Reading the interface of a minibinder against cytidylate kinase

The starting design is a helical minibinder of 68 residues that rests its second and fourth helices against a mostly helical patch of cytidylate kinase from Clostridium. Every structure here is computed, and every effect on binding is a prediction rather than a measurement.

Target sequence: MLNGIIIMGLNGSGKSTICHELADLLDYRRMDVEDYYFLDSDILYAKSRTHEEVRQLMLDDIKIYHNYVLSSLGCNWGSEIVSTYKLAILLYAPLQVRLERIKQREITCFGNRVLEGGDMYESQKRFHDMVVSRSAKDIKQQACSLTCPVLEINATLPVKEILGLIYSYYLNMLEE

Starting design: MKLFKAFNEDSHNPPVQLHKLIKAARKAGVSPEETREEMEALVDELDSESLRRRLLRAVEIIIGREYK

Folding the sequences together gives this model.
Amino acid sequence: MLNGIIIMGLNGSGKSTICHELADLLDYRRMDVEDYYFLDSDILYAKSRTHEEVRQLMLDDIKIYHNYVLSSLGCNWGSEIVSTYKLAILLYAPLQVRLERIKQREITCFGNRVLEGGDMYESQKRFHDMVVSRSAKDIKQQACSLTCPVLEINATLPVKEILGLIYSYYLNMLEE
Amino acid sequence: MKLFKAFNEDSHNPPVQLHKLIKAARKAGVSPEETREEMEALVDELDSESLRRRLLRAVEIIIGREYK
Repeated sequence: MLNGIIIMGLNGSGKSTICHELADLLDYRRMDVEDYYFLDSDILYAKSRTHEEVRQLMLDDIKIYHNYVLSSLGCNWGSEIVSTYKLAILLYAPLQVRLERIKQREITCFGNRVLEGGDMYESQKRFHDMVVSRSAKDIKQQACSLTCPVLEINATLPVKEILGLIYSYYLNMLEE
Repeated sequence: MKLFKAFNEDSHNPPVQLHKLIKAARKAGVSPEETREEMEALVDELDSESLRRRLLRAVEIIIGREYK
């Protein structure tokens, strides 16, 4: 039995945090799409994979681990992966909340390098512009085609409350 | 049959069983504090430290949800 929970949302929605915490609660494999796209974790994303290479690597892990929680912007990962979704979560938060979360994470990870005068300032400024320009429309459209339940959850709630919503919902599904 | 015995003998999915017990306690009018004490006592009897840790987290989360 392959049991997947996918956590979706725009950048800064908290999907990686929820994915991490939920996977720990369930003792499920934690999967994050960003980890599959980028080979070098030091400072630079020197190499990246294609969407199809990422899809294959994720499918390989799903076949090994069976139960997983996946953090991903969208859900269109091909029929072999999509058919394993038992529950989908769509996290939403206002742009200003998401930008603040992104800024705080960047400072935690890179310190002064992302601030004015640092060597990462311009690249992170371009990333913030991309985040401002991005809409949830495509992600919501992808979620509408899913056959598993989809929960839309306000990501401004405390993490513990979000976890309670998801975890209790999933446990009720397993009872049935 | 005692809750501890049923919990250990019948469940290959302890979080689901714990959820059922907490829902039953809430329906019976048991306070969240008393329910927590009873569930923590059940979890503390388990052999696996990692399972106990996860289930103690589960108790906290489920009670917080079910008693809202």

From the binder's second helix, V16, H19, K20 and K23 meet the target between S168 and E175. On the fourth, R53, R54 and R57 pair with the target's acidic E21, D24 and D27, while A58, I61 and I62 lie against its Y167. Each mutant is made from the running best and compared with it, beginning with this design.

What happens with V to Y at position 16 and A to L at position 58?

Result: The mutant ranks far lower and is set aside. V16 rested on the target's L174 and E175, and A58 on Y167. With both side chains enlarged, no reliable bound arrangement emerges. Crowding is plausible, but either mutation could be responsible.

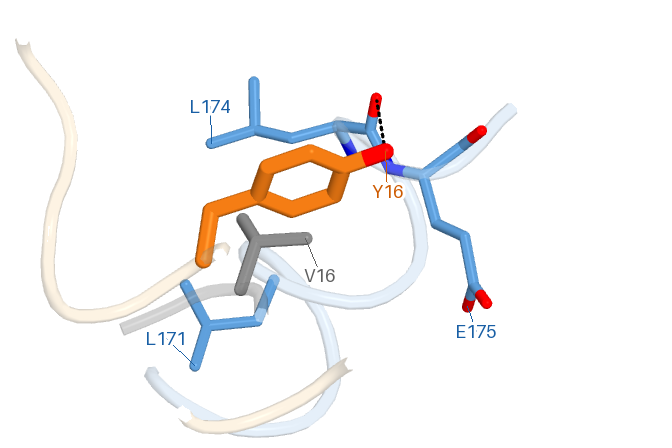
V to Y at position 16 near the target's L171, L174 and E175, with the old side chain gray, the new one orange and target residues blue. In every panel, a dashed line is a polar contact in that particular model; the text follows the consensus of the predictions, so the two can differ.

How does A to W at position 58 fare alone?

Result: It is predicted to be very harmful, and the model cannot place the binder with confidence. Alanine offers the target's Y167 only a methyl group, and tryptophan's double ring probably cannot fit in the same space.

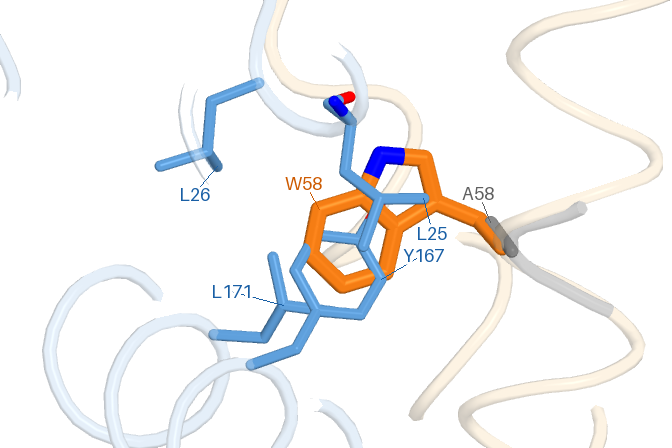
A to W at position 58, laid onto the earlier design's pose, with the target's L25, L26, Y167 and L171.

What about A to V at position 58?

Result: Predicted affinity decreases sharply, again without a trustworthy pose. Valine is only modestly larger than alanine, so the space against the target's Y167 appears very tight. Valine's branching near the backbone also suits a helix less well.

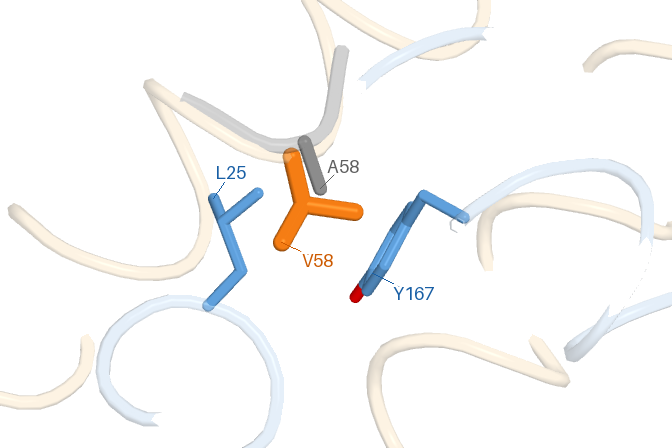
A to V at position 58, with the target's L25 and Y167.

What follows from K to R at position 20 and R to N at position 65?

Result: The modelled interface improves, and this mutant becomes the running best. R20 lies against the target's E175 as lysine did. Near the end of the fourth helix, N65 keeps the contact with G164, gives up L165 and adds a hydrogen bond to S168. The binder's R54 also picks up the target's L25. A short amide reaching a serine hydroxyl is an appealing explanation, though neither mutation is tested alone.

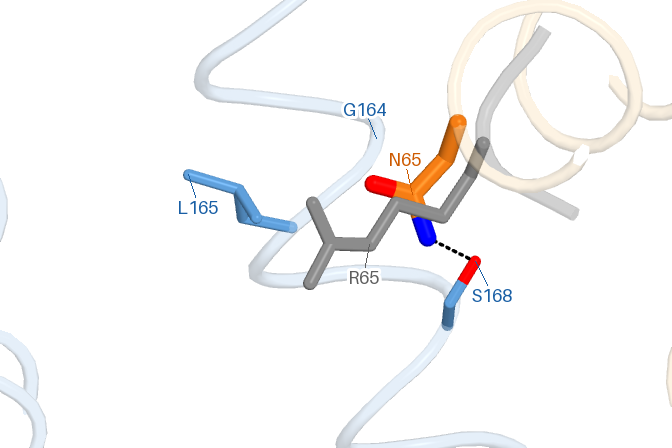
R to N at position 65, with the target's G164, L165 and S168.

Now what of V to R at position 16 with I to T at position 62?

Result: The design is predicted to bind much more weakly and is dropped. R16 gains a salt bridge to the target's E175 and a hydrogen bond to the backbone of L174. However, the smaller, polar T62 only grazes Y167, where isoleucine covered both Y167 and L171. The binder also loses P15's contact with L171, I61's with Y167 and K23's salt bridge to E175. The new polar bonds apparently cannot repay these losses.

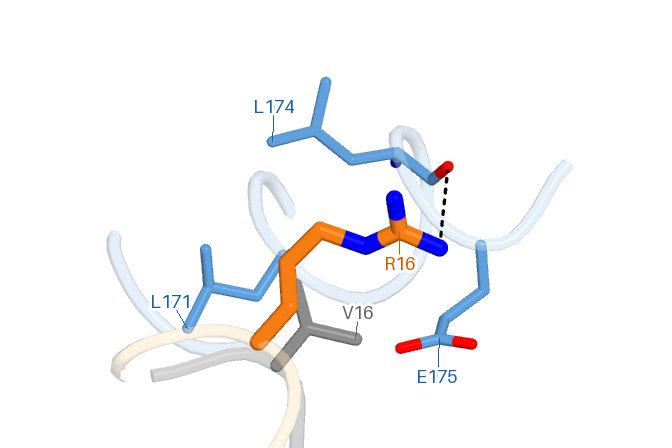
V to R at position 16, with the target's L171, L174 and E175.

How does the binder take K to P at position 23 and I to L at position 62?

Result: It ranks lower, so neither mutation is kept. L62 touches the target's S168 as well as Y167 and L171, but P23 loses lysine's hydrogen bond to N172 and salt bridge to E175. The binder's R54 also leaves L25. Proline is the likelier culprit, since it has no charge and tends to disrupt helices.

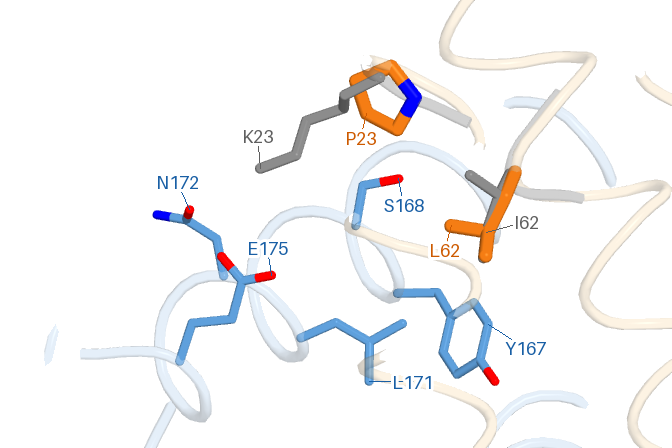
I to L at position 62 and K to P at position 23, with the target's Y167, S168, L171, N172 and E175.

What comes of N to H at position 13 and E to S at position 60?

Result: The pair is predicted to be harmless but no help, and the running best stands. In a binder loop, N13 only brushed the target's L174, and histidine finds no lasting partner. S60 replaces a salt bridge to K160 with a hydrogen bond, which may be an adequate substitute. R54's contact with L25 disappears here too.

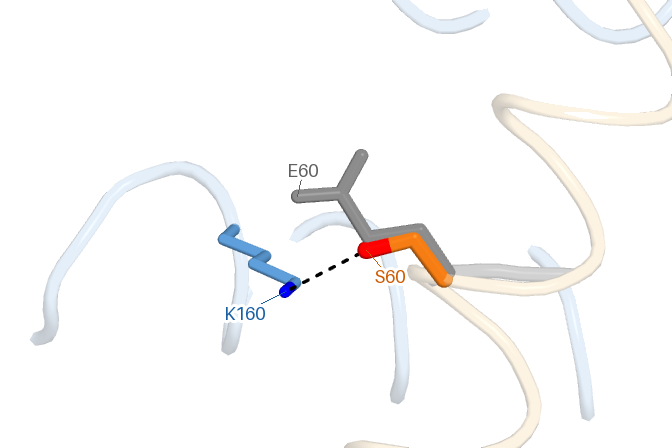
E to S at position 60, with the target's K160.

And N to D at position 13 with R to K at position 54?

Result: Predicted affinity decreases, and the mutant is discarded. D13 loses the faint touch on the target's L174. K54 retains the salt bridge to D27 but no longer lies against L25 and D27. Arginine's broad, flat tip may suit this spot better, although the new negative charge at position 13 could also matter.

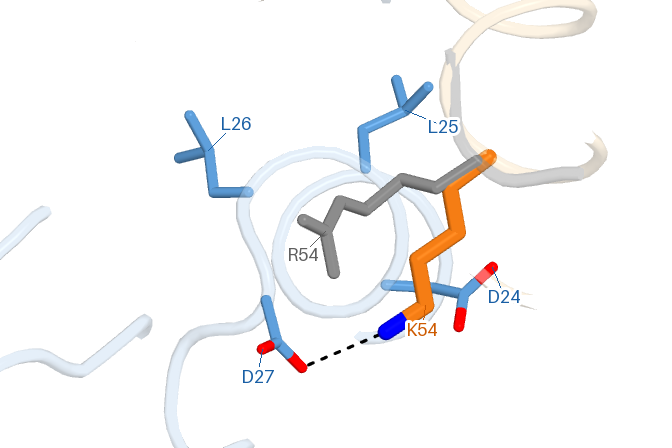
R to K at position 54, with the target's D24, L25, L26 and D27.

What is the effect of R to H at position 20 and R to Q at position 53?

Result: The modelled interface deteriorates, leaving the running best in place. The shorter H20 scarcely reaches the target's E175. Position 53 has no stable contact before or after, since its initial salt bridge is absent in the running best. Both mutations remove positive charge near acidic target residues, which may explain the decline.

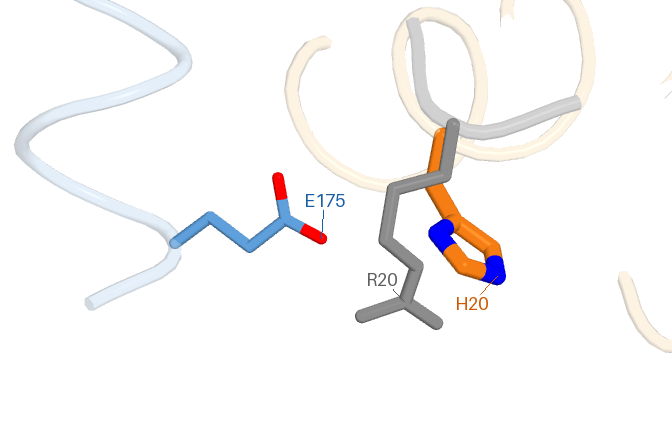
R to H at position 20, with the target's E175.

Where do A to G at position 58 and E to D at position 60 lead?

Result: This mutant is predicted to bind more tightly, and both mutations carry forward. G58 only skims the target's L25 and Y167, while the shorter D60 preserves the salt bridge to K160. The binder's R54 shifts its packing from L25 to D24. Removing the methyl at 58 may let the helix settle closer, consistent with the setbacks for larger residues there, but D60 could share the credit.

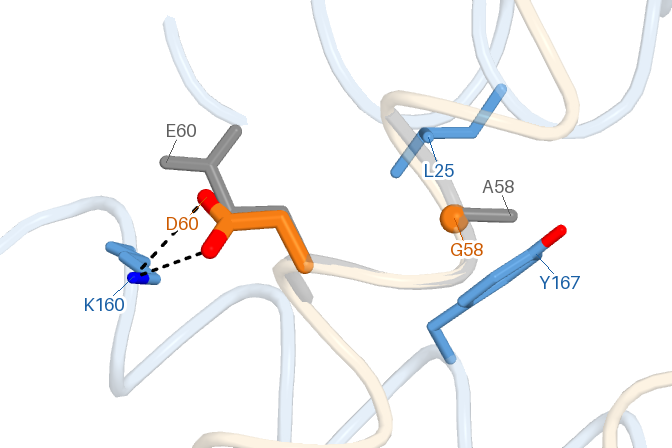
A to G at position 58 and E to D at position 60, with the target's L25, K160 and Y167.

What does I to L at position 62 do by itself?

Result: Predicted affinity increases, giving a new running best. Isoleucine by this stage rests only on the target's Y167, whereas leucine spans Y167, S168 and L171. Branching farther from the backbone seems to fit this largely hydrophobic surface better. This also supports blaming proline for the earlier paired result.

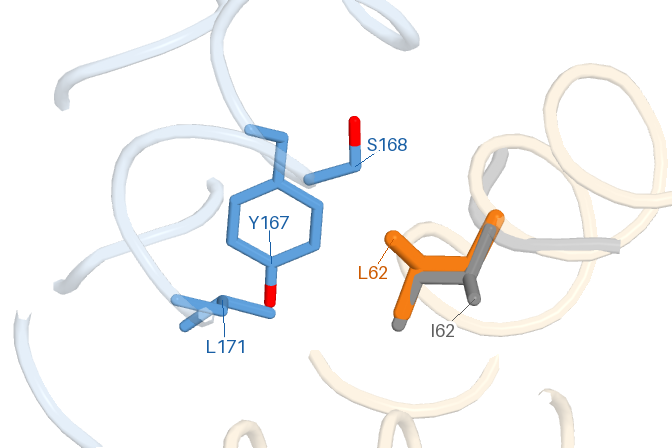
I to L at position 62, with the target's Y167, S168 and L171.

What about V to I at position 30 and M to L at position 39?

Result: The ranking is essentially unchanged, and neither is adopted. These conservative swaps, in a binder loop and its third helix, make no lasting contact with the target before or after.

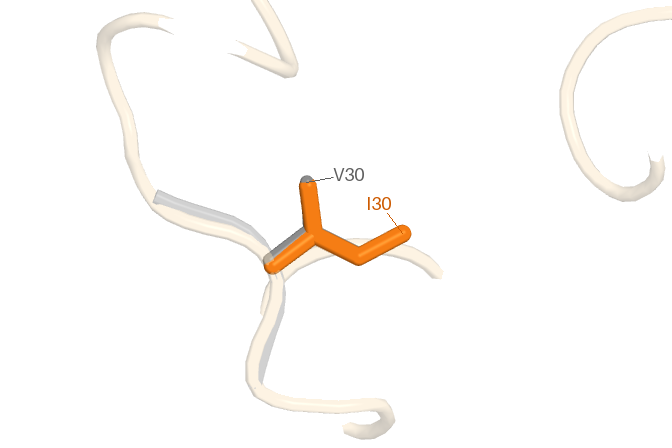
V to I at position 30, with no target residue close enough to be drawn.

How do G to I at position 58 and N to L at position 65 turn out?

Result: They are predicted to be very harmful together and are rejected. No dependable pose remains. Isoleucine puts bulk back beside the target's Y167, and leucine cannot make asparagine's hydrogen bond to S168. The earlier single mutants suggest that position 58 could be enough to explain this.

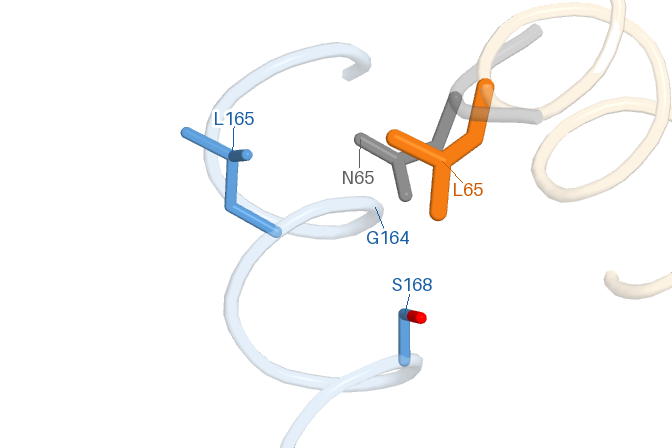
N to L at position 65, with the target's G164, L165 and S168.

What happens with V to R at position 16 and R to H at position 53?

Result: The mutant ranks far lower and is not kept. R16 again touches the target's L174 and E175 and hydrogen-bonds to the L174 backbone, this time without a salt bridge. H53 loses the salt bridge to D24 that R53 has regained in the running best. Both mutants containing R16 fare badly, which casts suspicion on it, though its contacts do not show why.

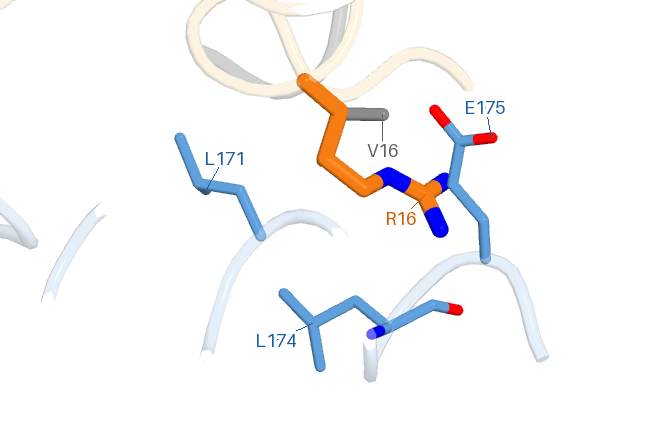
V to R at position 16, with the target's L171, L174 and E175.

What results from L to A at position 21 and G to A at position 64?

Result: Predicted affinity stays about level, so the running best is retained. Position 21, in the second helix, does not engage the target in either form, and A64, in the fourth, adds only a glancing contact with K160.

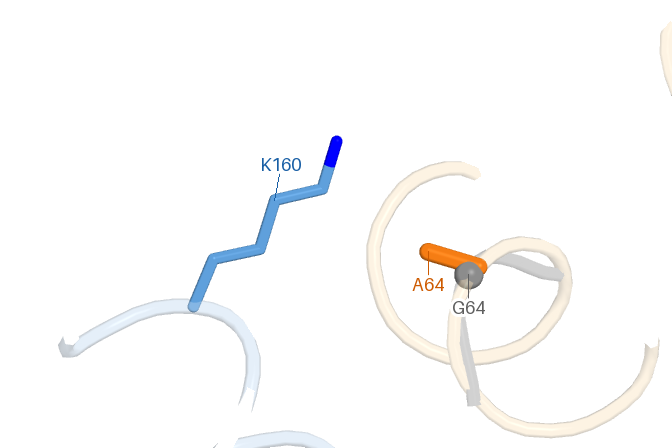
G to A at position 64, with the target's K160.

The overall best ranks far above the start and has a confidently predicted interface. It carries K to R at position 20, A to G at 58, E to D at 60, I to L at 62 and R to N at 65.

Final design: MKLFKAFNEDSHNPPVQLHRLIKAARKAGVSPEETREEMEALVDELDSESLRRRLLRGVDILIGNEYK

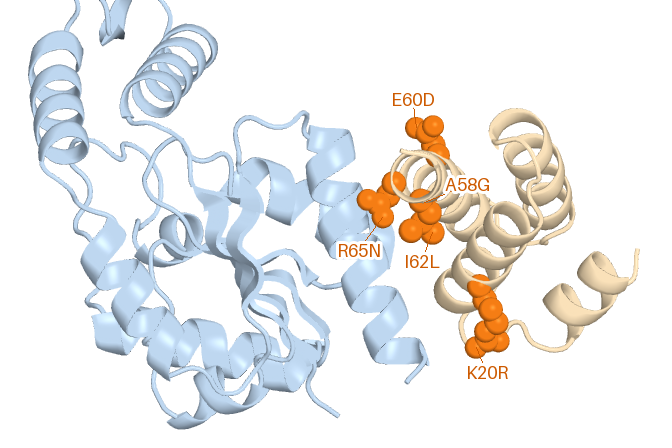
The final complex, with the target pale blue, the binder pale orange and side chains that differ from the start as orange spheres.

For this target, the predictions favor a fourth helix with glycine or alanine at binder position 58, beside hydrophobic packing from I61 on the target's L25 and L163 and from L62 on Y167, S168 and L171. Around that center they favor complementary polar groups: arginines at 53, 54 and 57 facing the target's E21, D24 and D27, aspartate or another hydrogen-bond acceptor at 60 for K160, and asparagine at 65 for S168. On the second helix, P15, V16 and H19 cover the target's L171 and L174, while the long, positive R20 and K23 reach E175.

The clearest thing to avoid is anything larger than alanine at 58. With less certainty, because these mutations come in pairs, the predictions also disfavor large residues at 16, proline at 23, threonine at 62, and replacing the arginines at 20, 53 and 54.